# Tuning a minibinder against a Leptotrichia DnaJ domain protein

The binder covers a mostly helical surface of its target, a heat shock protein DnaJ domain protein from Leptotrichia. Aromatic and leucine side chains form a greasy patch there, with charged residues and loops around it. The binder is a 90-residue miniprotein that meets this surface mainly through strands and loops.

Target sequence: MERNSIYDIKSVEDLKKVFKTFKEAKENVAQILNIEKATARSWQNLYEKYILPKTQEDMYFKDEVSKNIFYLVELNGKLQMDFLGVSYEFYTDEKKANKWYKQMVKKIHPDICRHPKATEAMQSLENLYKGMIRK

Starting binder: SLDSEEEMKGVYDAKGKIHSIILKDGSKAIIEVKAVGPAPNKNNEEKWIMLFKILEADEKFLRRFRKQIARGGVFIIPLSEVKELKLIKQ

Modelled complex:
């Protein structure tokens, strides 16, 4: 199983096997989930807050690309932004918004993935990004 | 009604609205539906899932979800576990 895959972490014990320190775990979890920051007070809190919900999502989504496409297509509003890892700072920091947008495009663009809803997801992604840069 | 067809495309109209729900285990709740749609799983099977918030629930329903850590108070359930989903409020 891939050490980079958060989908393979099924317990706090697994989480501690993957990362040497709690600080390292928080930083990597944030990066893997494509969120600005993981806030947690303990290994258990980090696991329960960020890993366990994603592990439960493994039953319903084959990978992160499919999951993000579902969120782009089927969600809207604040909940959509929360699940995509979009914070209010993306609306005041164009560099953060652009970085997030480019990372997402590399995953979901119809030329890169074969998901039947990839085009619809790209349209939603572009609309979100336009709102962030407010032109 | 949700047992038929397995892929309840008409349930897209549930999004954003308040419903009563009965699970196949008989547990009951009032929920706000946040999303309903097909999702491919690890076996490349396209299953319909629902994302929702709990507004009110019986104890059995709450126990079903008590061990889940929900982002933003949102839970996920496959439509195959739902016996009835009934609109209460727009």
């Amino acid at each position: 199983m891939e050490r980079n895959s958060i989908y393979d972490i099924k317990s706090v014990e697994d989480l501690k096997k993957v990362f040497k320190t709690f600080k390292e775990a928080k930083e990597n979890v944030a990066q893997i989930l494509n969120i600005e920051k993981a806030t947690a007070r303990s290994w258990q809190n980090l696991y329960e807050k960020y890993i366990l919900p994603k592990t439960q999502e493994d039953m319903y989504f084959k990978d992160e690309v499919s999951k993000n496409i579902f969120y782009l297509v089927e969600l809207n509003g604040k909940l959509q932004m929360d699940f995509l890892g979009v914070s209010y700072e993306f609306y005041t920091d164009e560099k953060k918004a652009n970085k997030w947008y480019k990372q997402m495009v590399k995953k979901i663009h119809p030329d890169i993935c074969r998901h039947p809803k990839a085009t619809e997801a790209m349209q939603s992604l572009e609309n979100l990004y336009k709102g962030m840069i407010r032109k | 009604s949700l047992d038929s067809e397995e892929e309840m495309k008409g349930v897209y109209d549930a999004k954003g609205k308040i419903h009563s729900i009965i699970l196949k285990d008989g547990s009951k709740a009032i929920i706000e539906v946040k999303a309903v749609g097909p999702a491919p799983n690890k076996n490349n099977e396209e299953k319909w899932i629902m994302l929702f918030k709990i507004l009110e629930a019986d104890e059995k329903f709450l126990r079903r979800f008590r061990k889940q850590i929900a982002r933003g108070g949102v839970f996920i359930i496959p439509l195959s576990e739902v016996k009835e989903l009934k609109l209460i409020k727009q």

All structures and binding effects below come from computation, and it would take experiments to confirm them.

## 1. Gly72Phe

Gly72Phe makes a far better predicted binder than the starting design. The glycine, in a binder loop, has no stable contact, whereas phenylalanine lies against target Leu79, Asp82 and Phe83. Covering that largely nonpolar surface probably outweighs the loss of a hydrogen bond from binder Arg71 to target Tyr71. This mutant becomes the running best.

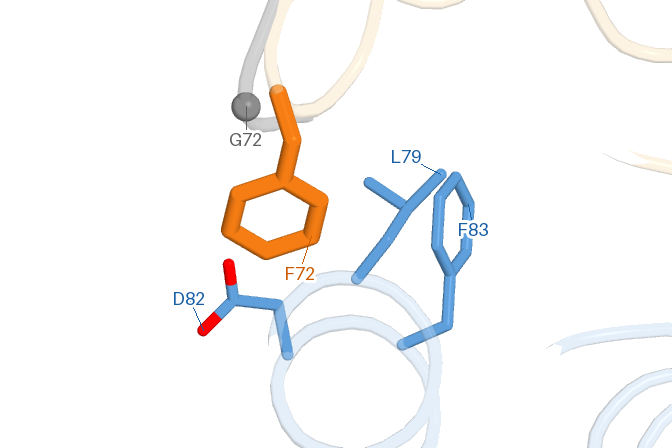
Gly72Phe, with the old residue in gray, the new side chain in orange and target Leu79, Asp82 and Phe83 in blue. Throughout, dashed lines are the polar contacts of just the one model drawn; the text counts only contacts that most of the models share.

## 2. Lys42Pro

Lys42Pro ranks about level with the running best. This loop position trades lysine's contact with target Asp58 for proline's with target Lys62, apparently an even exchange. The substitution is not kept.

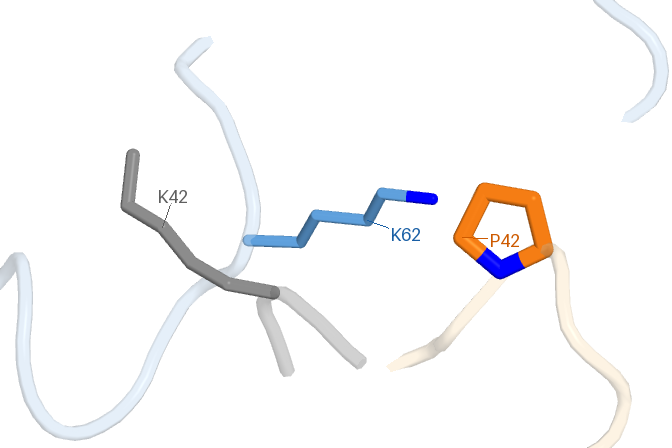
Lys42Pro beside target Lys62, with the old binder overlaid on the new pose.

## 3. Asn41Asp

Asn41Asp is predicted to be tolerated, without a gain. Asparagine, on the second strand, only grazes target Met59 through Lys62, and aspartate grazes just Lys62. Binder Pro40 loses its backbone hydrogen bond to target Lys62 and its packing against Lys62 and Ser66, suggesting some slack here. Asparagine stays.

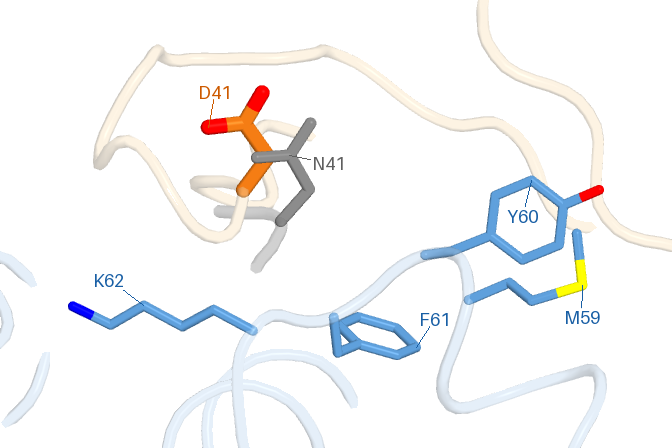
Asn41Asp with target Met59, Tyr60, Phe61 and Lys62.

## 4. Lys34Gln

Lys34Gln leaves the ranking essentially unchanged and is set aside. Both side chains reach target Leu79 from the second strand, so the positive charge seems dispensable. Binder Ile49 loses contact with target Tyr60 at no evident cost.

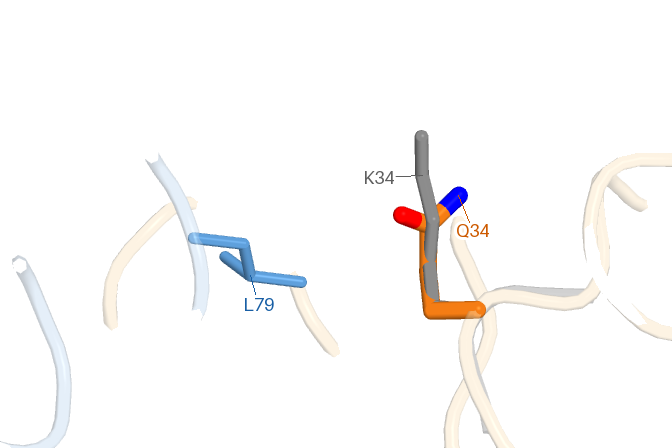
Lys34Gln near target Leu79, with the old binder superimposed on the new pose.

## 5. Lys15Tyr

The Lys15Tyr mutant is about as likely to bind as the running best, by the model. The loop lysine hydrogen-bonds to the backbone of target Glu74, while tyrosine finds no lasting partner. Binder Asn44 also stops resting against target Lys62. Neither interaction appears essential, but nothing is gained and lysine remains.

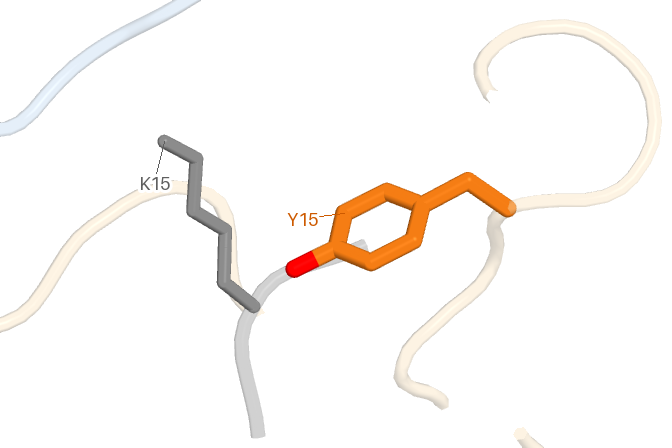
Lys15Tyr, with the old binder overlaid on the new pose and no target residue near enough to draw.

## 6. Lys15Arg

Lys15Arg ranks neither higher nor lower. Arginine, another long hydrogen-bond donor, preserves the bond to the target's Glu74 backbone, while binder Pro40 loses its packing with target Lys62. Position 15 looks permissive, and the running best is unchanged.

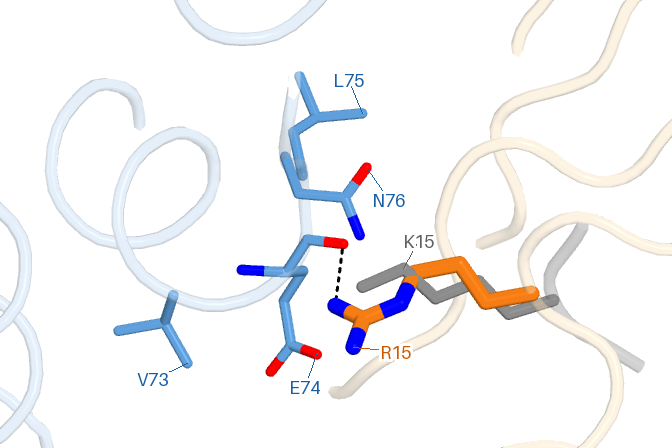
Lys15Arg alongside target Val73, Glu74, Leu75 and Asn76.

## 7. Lys34Val

Lys34Val gives a comparable predicted binder and is not adopted. Valine still meets target Leu79, although binder Leu51 loses touch with target Leu75. Lysine, glutamine and valine all serve here, perhaps because a little aliphatic surface is enough.

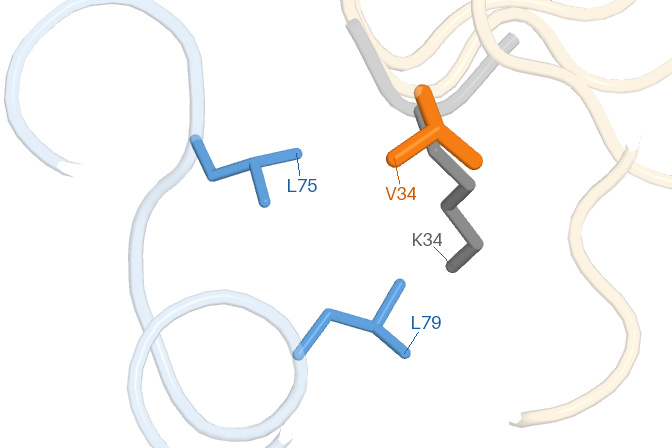
Lys34Val with target Leu75 and Leu79.

## 8. Arg71Lys

Arg71Lys is predicted to be neutral. Lysine retains the loop's salt bridge to target Glu57 and its contact with target Phe83, giving up the one with Pro53. Either positive side chain seems adequate, and arginine is carried forward.

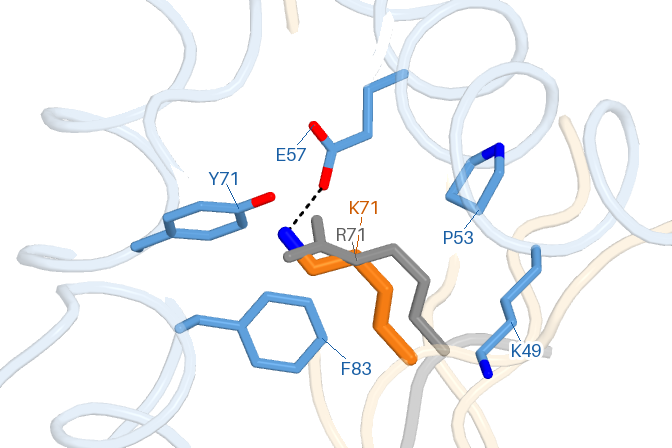
Arg71Lys among target Lys49, Pro53, Glu57, Tyr71 and Phe83.

## 9. Gly37Phe

Gly37Phe ranks far lower and is rejected. The second-strand glycine lightly brushes target Phe70 and Glu74. With phenylalanine, the binder cannot be placed reliably, so there are no new contacts to interpret. Plausibly, the strand runs too close to the target to accommodate a ring.

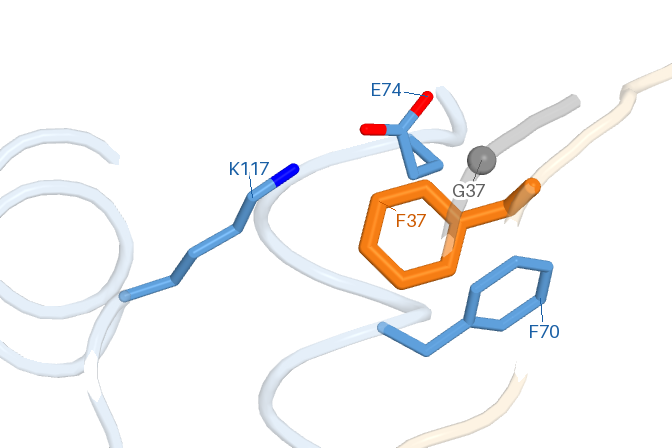
Gly37Phe with target Phe70, Glu74 and Lys117.

## 10. Tyr12Trp

By the score, Tyr12Trp is on a par with the running best. Tyrosine, in the first helix, hydrogen-bonds to target Glu74 and Lys117, whereas tryptophan makes no persistent contact. Binder Arg71 also parts from target Pro53. The hydrogen bonds may be worth little because water competes for them. Tyrosine stays.

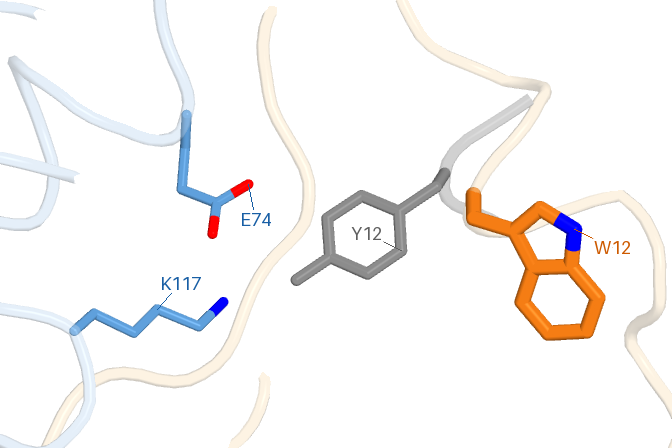
Tyr12Trp near target Glu74 and Lys117.

## 11. Ala35Ser

Ala35Ser yields a poorer predicted binder and is dropped. Alanine's methyl group nestles among target Phe70, Glu74 and Leu75 from the second strand. Serine instead hydrogen-bonds to the Glu74 backbone, and binder Pro40 and Asn44 lose their packing with target Lys62. The new bond probably cannot repay the cost of putting a hydroxyl in a greasy niche.

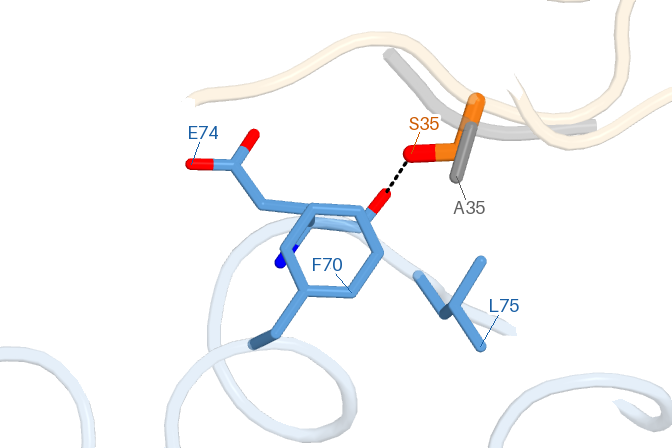
Ala35Ser with target Phe70, Glu74 and Leu75.

## 12. Ile69Leu

Ile69Leu makes no real difference to the ranking, so isoleucine remains. In this loop, isoleucine leans on target Leu52 and Pro53, and its backbone hydrogen-bonds to target Gln56. Leucine merely skims target Pro53 and Lys54. The contacts do not explain why this costs so little.

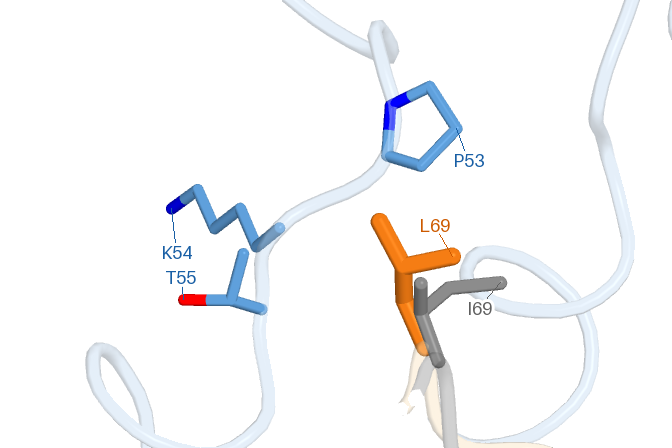
Ile69Leu by target Pro53, Lys54 and Thr55, with the old binder superimposed on the new pose.

## 13. Ile49Ala

Ile49Ala is predicted to be severely damaging and is discarded. From the third strand, isoleucine spans target Tyr60, Phe61 and Phe70, but alanine reaches only Phe70. Binder Ile76 picks up target Phe61, while packing is lost between binder Pro40 and target Lys62 and Ser66, and between binder Asn44 and Lys62. Similar peripheral losses are tolerated in other mutants, so a gap against the aromatic rings is the likelier cause.

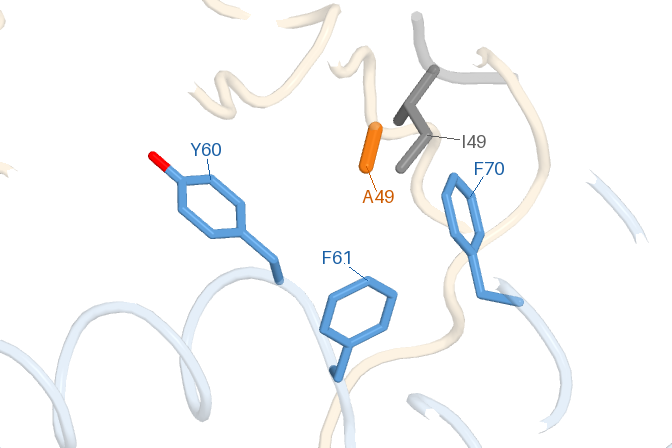
Ile49Ala with target Tyr60, Phe61 and Phe70.

## 14. Ile76Val

Ile76Val is predicted to be tolerated but offers no advantage. Valine is one carbon smaller, yet maintains the fourth strand's contact with target Tyr60, so the extra carbon seems unimportant. The running best keeps isoleucine.

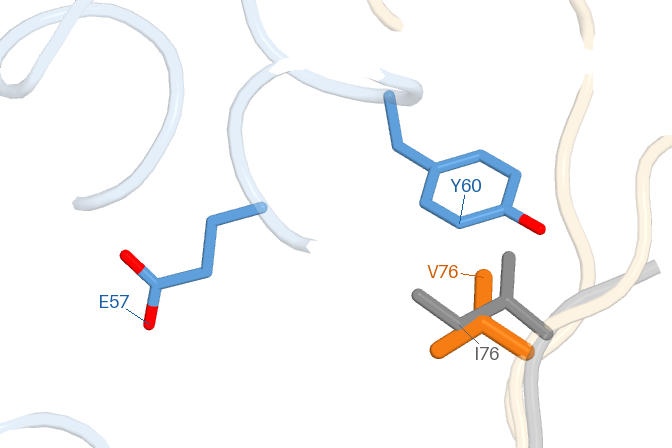
Ile76Val beside target Glu57 and Tyr60.

## 15. Ile76Asp

The Ile76Asp mutant is far less likely to bind, by the model, and is not kept. Aspartate still touches target Tyr60 and even adds a hydrogen bond to it. Binder Pro40 and Asn44 lose packing with target Lys62, and Pro40 with target Ser66 too. Since valine is tolerated, the likely problem is the charge, which is costly to strip of water and may be repelled by nearby target Glu57.

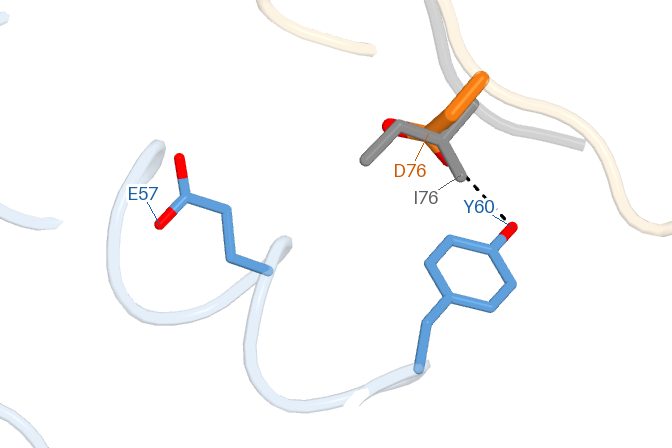
Ile76Asp beside target Glu57 and Tyr60.

## 16. Leu51Phe

Leu51Phe is superior by the score and becomes the running best. Leucine, on the third strand, contacts target Phe70 and Leu75. Phenylalanine keeps these and extends to target Phe61, Tyr71 and Phe83, probably filling the aromatic patch more completely.

Shifts elsewhere may also contribute. Binder Arg64 gains a hydrogen bond to target Tyr60, and binder Arg66 and Lys67 settle against target Tyr7. Meanwhile, binder Ile49 loses target Tyr60, and binder Arg71 loses target Pro53.

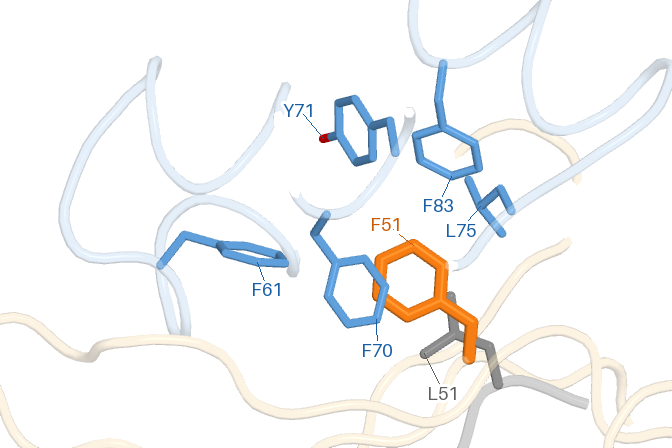
Leu51Phe among target Phe61, Phe70, Tyr71, Leu75 and Phe83.

## The final design

The best design overall combines Gly72Phe and Leu51Phe. It ranks far higher than the start, and its interface is predicted with confidence.

Final binder: SLDSEEEMKGVYDAKGKIHSIILKDGSKAIIEVKAVGPAPNKNNEEKWIMFFKILEADEKFLRRFRKQIARFGVFIIPLSEVKELKLIKQ

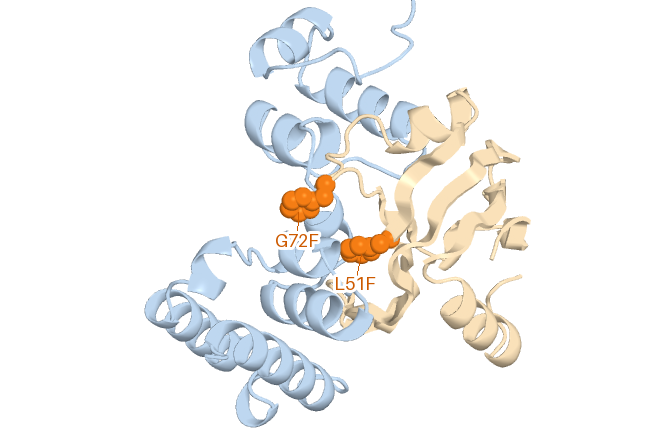
The whole final complex, with the target pale blue, the binder pale orange and the substituted Phe51 and Phe72 side chains as orange spheres.

## What this target wants from a binder

The predictions favor nonpolar coverage of target Tyr60, Phe61, Phe70, Tyr71, Leu75, Leu79 and Phe83. On the binder, that means phenylalanine at 51 and 72, a substantial hydrophobic side chain such as isoleucine at 49, and isoleucine or valine at 76. On the second strand, they favor keeping the small Ala35 and Gly37.

Either arginine or lysine at binder position 71 pairs with target Glu57. Binder positions 12, 15, 34, 41, 42 and 69 accept the substitutions tried without improving.

The binder changes to avoid are a bulky ring at 37, truncation at 49, a hydroxyl at 35 and a negative charge at 76. The last two each add a hydrogen bond yet weaken predicted binding, which suggests that a snug nonpolar fit matters more on this patch than an extra polar contact.